A tryptophan on a helix of the target, a Sel1 repeat family protein from an unclassified Sphingomonas, marked a site that also included aliphatic side chains, acidic residues and a loop. The binder was a nanobody, numbered here sequentially. Nothing was assayed, and all structures and effects on binding were computed.

Target: MHSGDEGLRWLDLGIRYSSGTDDTRIDLVEAHKWFNLAAMSGLDTAQEWRSEIATDMTARQIAQAQKAARAFVAMGARVN

Starting binder: EVQLVESGGGLVQPGGSLRLSCAASGYTFSISLMGWYRQAPGKGREFVAAISRRGTKSYADSVKGRFTISRDNSKNTVYLQMNSLRAEDTAVYYCAARLSSDTGERYWGQGTQVTVSS

In silico complex, binder last:
């Protein structure tokens, strides 16, 4: 079960990976994955951010991110 | 190269407001995302707000409802309107930009100090 706080935390992770920090290098594959997950929790802003960063990604990178998001969901979905 | 210059910081009482500005210059055509980060003494730099090329906005949970990020369509300038300021908002605020062609690199401004104290 995902709480509403998890979706917001996933959105924050997506932003962190798409913009970077001193401790986190930019990684658009990770960003896209986390935006996918946040969008599944109902956050429309995450869908918008996912679309924005996709313009800077290759098709292979997008496929990698989608696969990672599906794997994450599959693990959580088995609990339910 | 891209240069980022922040302004608008200062000393303000709790409950007060400040407006930060970040002007981008140089090779700004390729900027895909601009944002604000802050660093309090002894802490790491944390995300505050971001705005995309097309105007999509996002905020850290701790500032939602109090801070508003915006951009000037004509000037490559991003603003942070900070309302209802609290002591916990005290930090150096940094503007940051990510380029579309340099996905592994981010540009930072020099920082501007915001101090919320009575």
């Amino acid at each position: 079960m995902h709480s509403g706080d998890e979706g917001l935390r996933w959105l924050d992770l997506g932003i962190r990976y798409s913009s970077g920090t001193d401790d986190t290098r930019i990684d658009l594959v990770e960003a896209h994955k986390w935006f996918n997950l946040a969008a599944m929790s109902g956050l429309d802003t995450a869908q918008e951010w996912r679309s924005e960063i996709a313009t800077d990604m290759t098709a292979r990178q997008i496929a990698q991110a989608q696969k990672a998001a599906r794997a994450f969901v599959a693990m959580g979905a088995r609990v339910n | 190269e891209v240069q980022l210059v922040e302004s608008g910081g200062g000393l303000v009482q709790p409950g007060g407001s400040l407006r930060l500005s970040c002007a981008a210059s140089g090779y700004t055509f390729s900027i895909s995302l601009m944002g604000w980060y802050r660093q309090a003494p002894g802490k790491g730099r944390e995300f505050v707000a971001a705005i995309s090329r097309r105007g999509t906005k996002s905020y850290a949970d701790s500032v939602k409802g109090r801070f508003t990020i915006s951009r000037d369509n004509s000037k490559n300038t991003v603003y942070l309107q900070m309302n209802s300021l609290r002591a916990e908002d005290t930090a150096v605020y940094y503007c940051a930009a990510r380029l579309s062609s340099d996905t592994g690199e981010r540009y930072w401004g020099q920082g501007t100090q915001v101090t919320v104290s009575s």

Initially, binder L33, A50, S52, T56 and S58 surrounded target W49, while binder arginines paired with target D22, E52 and D56. Each trial mutated the best design so far, called the parent.

Trial 1 combined L33N and T56S, and affinity was estimated to be lower than the parent's. In CDR1, L33 had rested on target S19 and W49; in CDR2, T56 had met target E48 and W49. The variant could not be placed reliably. Both mutations removed nonpolar surface beside the tryptophan, a plausible cost, but their effects were not separated.

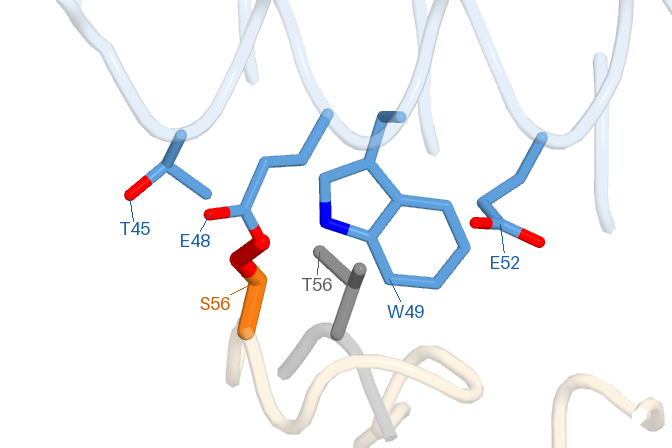
T56S near target E48 and W49, with the old side chain gray, the new one orange and target residues blue. The close-ups each come from a single predicted structure, whose polar contacts are dashed; the description keeps to bonds found in a majority of the models.

With R98K applied in trial 2, predicted binding was reduced. This CDR3 arginine had hydrogen-bonded to the target's S18 backbone, touched I26 and formed a salt bridge with D56. Lysine yielded no dependable complex, suggesting that charge alone could not replace the branched guanidinium group.

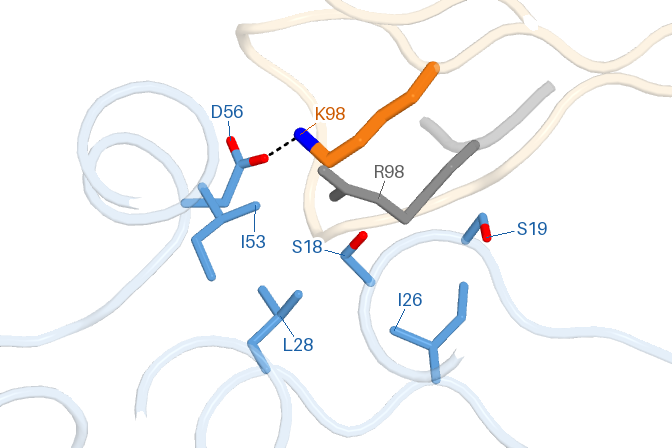
R98K near target S18, I26 and D56.

Once S58Y and S101G were present, in trial 3, the binder's modelled hold tightened. In CDR2, Y58 kept serine's contacts with target I15 and W49, reached L11 and hydrogen-bonded to D12. In CDR3, G101 only grazed target D56, where serine had made no steady contact. Tyrosine seemed the likelier contributor, though it was not isolated. Both were carried forward.

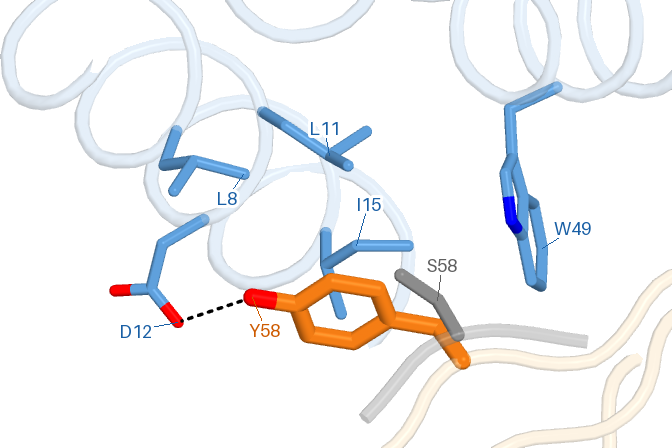
S58Y near target L11, D12, I15 and W49.

In trial 4, Y58D seemed to leave predicted affinity far lower. No trustworthy pose emerged. Aspartate lacked the ring that had covered target L11, I15 and W49, and its charge may have repelled target D12.

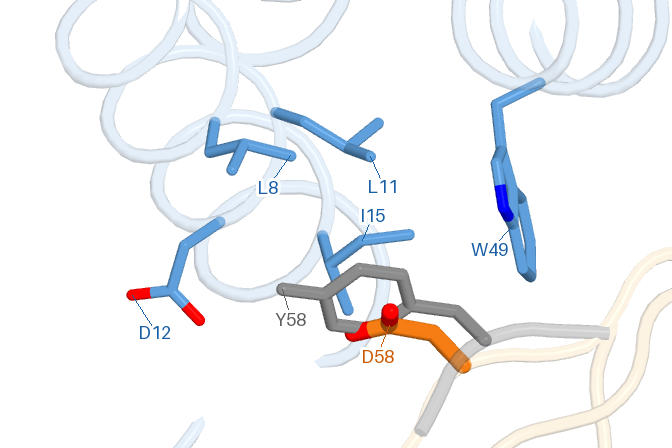
Y58D beside target L11, D12 and I15.

Trial 5, R106H, counted as a heavy loser for predicted binding. In CDR3, R106 had lain along target loop residues G20 and T21, hydrogen-bonding to their backbone. Histidine was probably too short to do the same, although its placement remained uncertain.

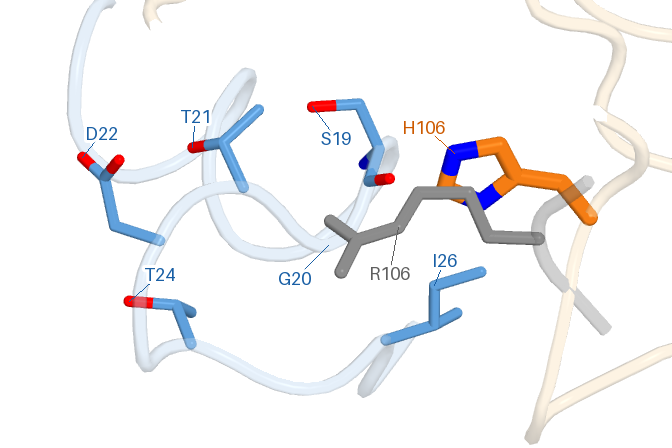
R106H beside target G20 and T21.

The affinity of trial 6's S52W variant was estimated to be below the parent's. This CDR2 serine had touched target W49 and hydrogen-bonded to E52. Tryptophan additionally reached target S18, L28 and I53, but lost that bond. The bonds from binder Y58 to target D12 and binder R98 to target S18 also disappeared, so the added packing apparently did not repay the polar losses.

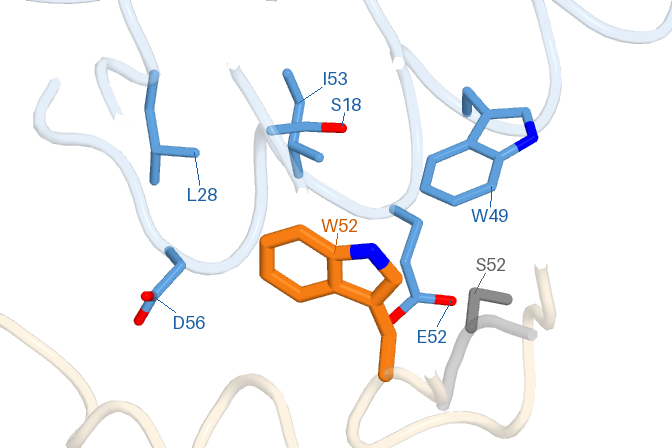
S52W among target S18, L28, W49, E52 and I53.

With Y58S and R106Q applied in trial 7, computed binding was reduced. The pair removed the binder's ring beside target L11 and I15 and its arginine along target G20 and T21. The resulting geometry was unresolved, and either loss could have been responsible.

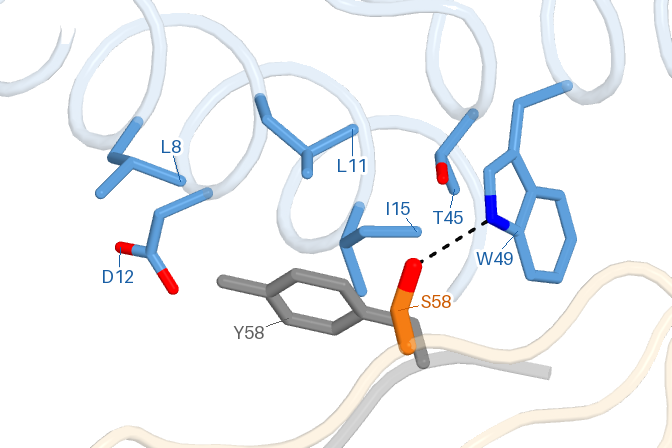
Y58S near target L11, D12 and I15.

When R98Q was introduced in trial 8, the predicted hold loosened greatly, with no reliable pose. Shorter and neutral, glutamine could not preserve the salt bridge to target D56 and may also have missed the target's S18 backbone.

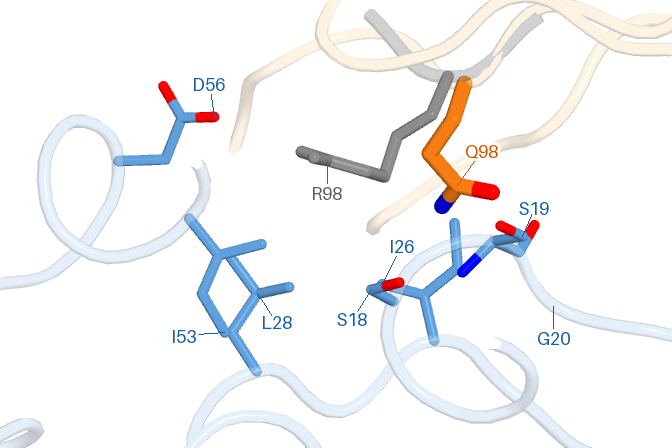
R98Q laid onto the parent's pose, near target S18 and D56.

In trial 9, L33W with D102Y appeared to leave modelled affinity much lower. Binder L33 had sat against target S19 and W49, while D102 in CDR3 had only brushed target L28 and D56. Two large rings may have crowded the interface, but there was no credible complex to confirm it.

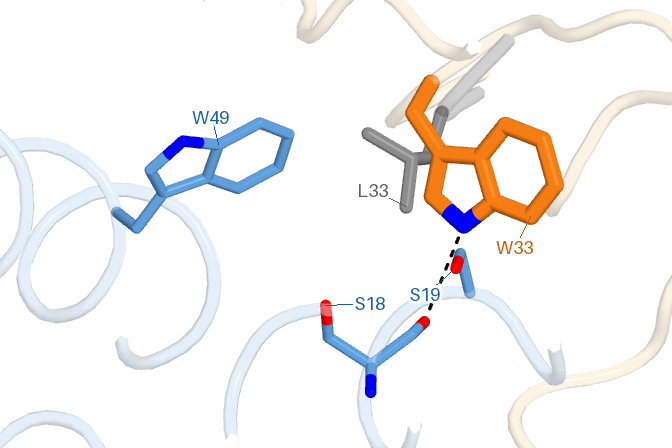
L33W beside target S18, S19 and W49.

Trial 10, Y58E, rated as a major loss for predicted binding, and the binder's position was unclear. Glutamate's extra length did not rescue an acid here, consistent with a poor match to the target's hydrophobic L11 and I15 and acidic D12.

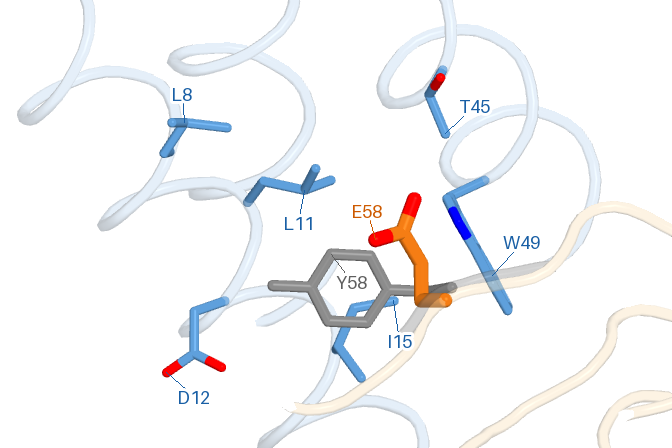
Y58E near target L11, D12 and I15.

For S52H, in trial 11, estimated affinity was close to the parent's. Unlike tryptophan, histidine retained the hydrogen bond to target E52 along with the packing on W49. Target E52 lost its salt bridge with binder R54 but gained a bond from binder T56, perhaps an even exchange. The parent was retained.

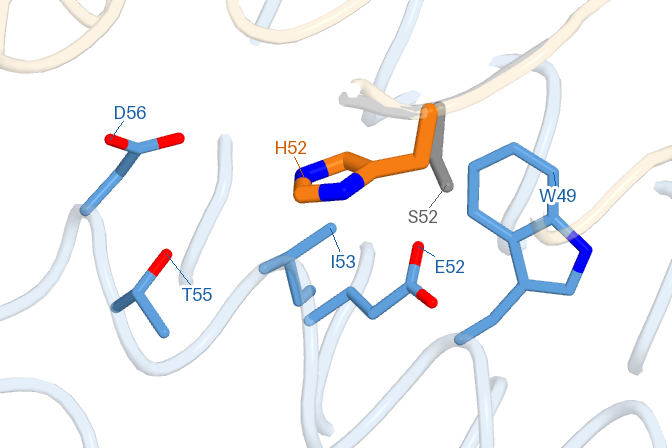
S52H beside target W49 and E52.

With T56L applied in trial 12, predicted binding was greatly enhanced. The parent's threonine had touched only target W49, whereas leucine spanned E48, W49 and E52, presumably burying more of the ring and the glutamates' carbon stems. New hydrogen bonds joined the binder's R53 and R54 backbone to target E52, and framework Y37 to the target's S19 backbone. This variant became the parent.

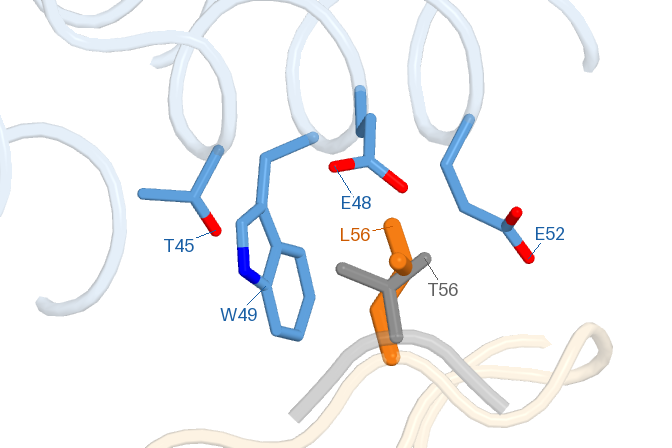
T56L beside target E48, W49 and E52.

With T103D present in trial 13, the modelled hold stayed about the same. This CDR3 position traded packing against target L28 for a hydrogen bond to target Q61, seemingly of similar worth. The mutation was not kept.

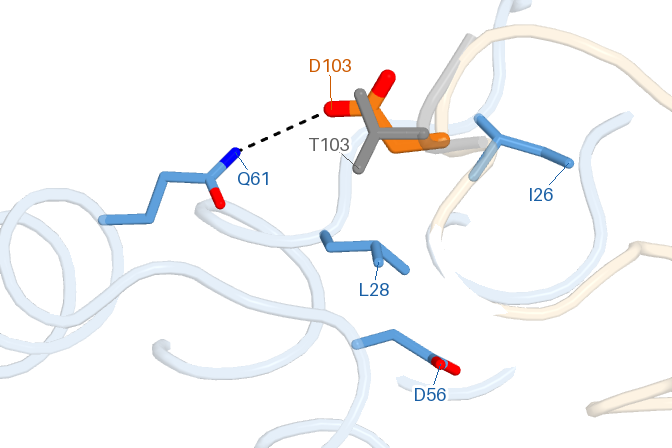
T103D near target L28 and Q61.

In trial 14, S32W seemed to leave computed affinity far lower. The CDR1 serine had hydrogen-bonded to target D56; tryptophan instead leaned on target E52 and I53, and binder Y37 lost its bond to the target's S19 backbone. Bulk was apparently a poor substitute for a hydroxyl beside these acids.

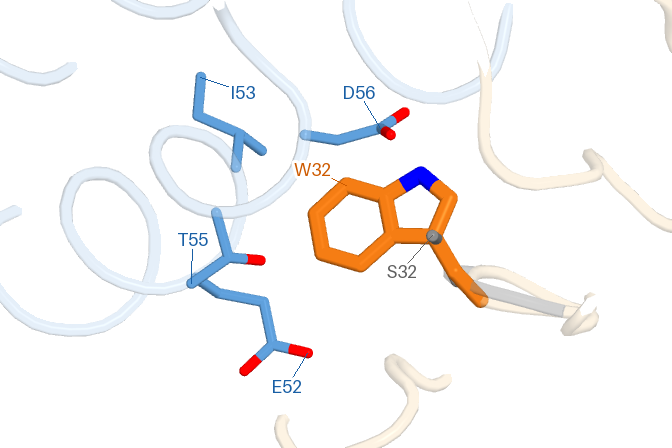
S32W near target E52, I53 and D56.

Trial 15, L33Q with R53V, came out a loser for predicted binding. Binder Q33 stayed against target W49 and added hydrogen bonds to S18 and S19, while V53 in CDR2 kept the backbone bond to target E52. However, binder S32 lost its bond to target D56, and binder Y37 one to target S19. Burying an amide or removing a positive charge near acids could each have contributed.

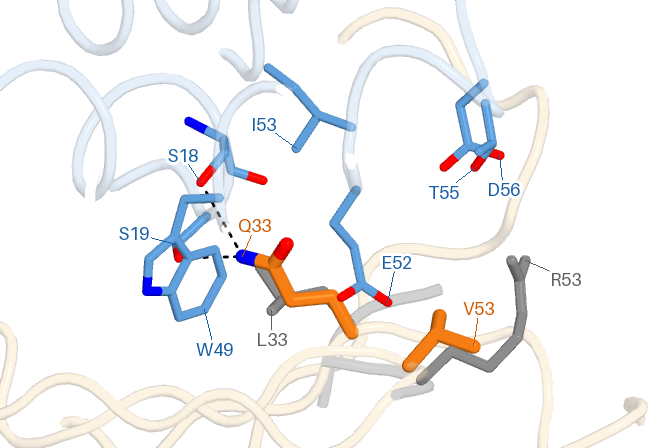
L33Q and R53V with target S18, S19, W49 and E52.

The D102P variant of trial 16 had a higher estimated affinity than the parent. Aspartate had made no steady contact, whereas proline rested on target T58 and its backbone bonded to target Q61. Binder R106 also reached target I26, although some contacts lapsed, including binder S100's bond to target D56. Proline may have stiffened CDR3 while removing a charge near that acid. It was carried forward.

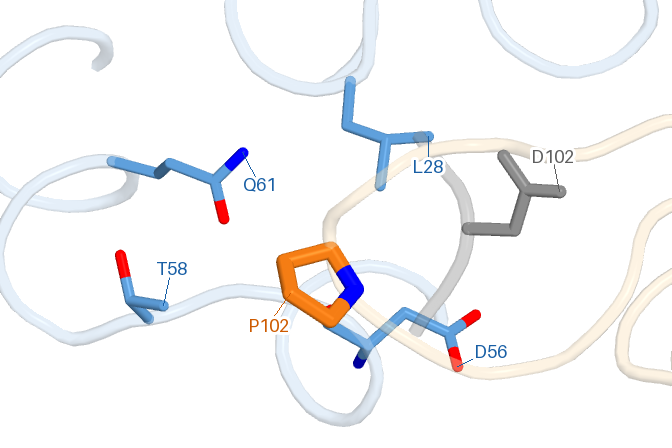
D102P near target T58 and Q61, with the old binder laid onto the new pose.

With Y58L and R98Y applied in trial 17, expected binding was sharply reduced, and no convincing pose was found. Leucine could not supply tyrosine's hydrogen bond to target D12, nor could tyrosine supply arginine's salt bridge to target D56. Their shares of the loss were unknown.

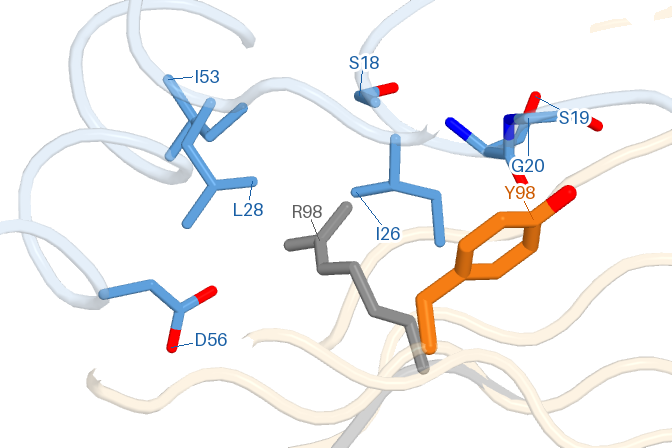
R98Y laid onto the parent's pose, near target S18, I26 and D56.

When F29S was introduced in trial 18, the predicted hold loosened. Neither residue at this CDR1 position steadily touched the target, so contacts did not explain the result. Phenylalanine may have supported the loop's shape.

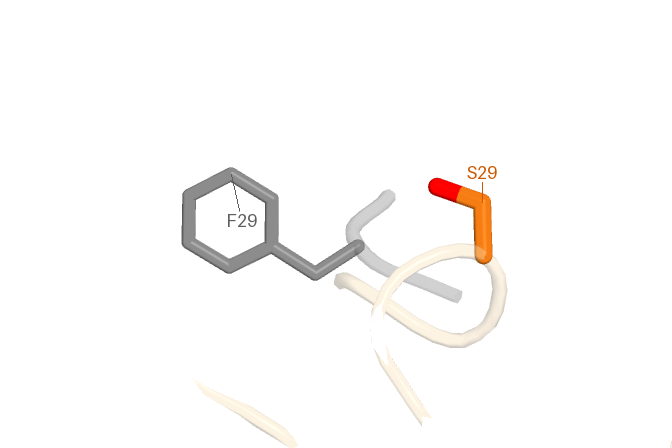
F29S, with the old binder laid onto the new pose and no target residue close enough to draw.

In trial 19, M34V with K57I appeared to leave modelled affinity where it was. Binder position 34 in CDR1 stayed out of steady contact, and position 57 in CDR2 only skimmed target W49 before and after. New bonds from binder R45 and R54 to target D22 and S51, respectively, brought no evident benefit, and the pair was not kept.

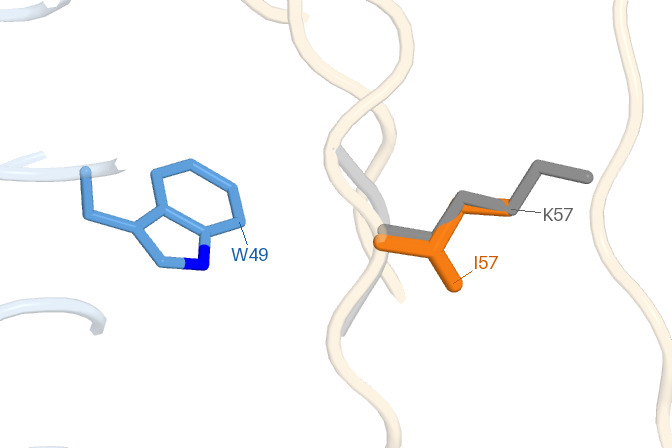
K57I near target W49.

The best design came from trial 16 and carried T56L, S58Y, S101G and D102P. It was predicted to bind far better than the start, with a confidently modelled interface.

Final binder: EVQLVESGGGLVQPGGSLRLSCAASGYTFSISLMGWYRQAPGKGREFVAAISRRGLKYYADSVKGRFTISRDNSKNTVYLQMNSLRAEDTAVYYCAARLSGPTGERYWGQGTQVTVSS

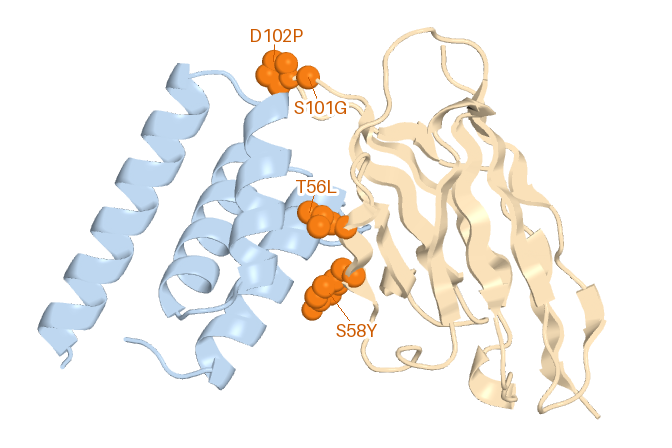
The final complex, with the target pale blue, the binder pale orange and the mutated side chains as orange spheres.

Overall, the predictions favored nonpolar cover for target W49, supplied by leucines at binder positions 33 and 56, and a tyrosine at 58 that met target L11 and I15 while bonding to D12. They favored arginine at binder 98, linking target S18 and D56, and at 106, which joined framework Y37 in bonding to the target backbone around G20. Target E52 and D56 were suited by compact hydrogen-bond donors, namely serine or histidine at binder 52 and serine at 32, while proline at binder 102 suited target T58 and Q61. The changes to avoid, by these predictions, were acids at binder 58, tryptophan at 32 or 52, replacement of R98 or R106, and serine in place of F29, even though that residue lay outside the interface.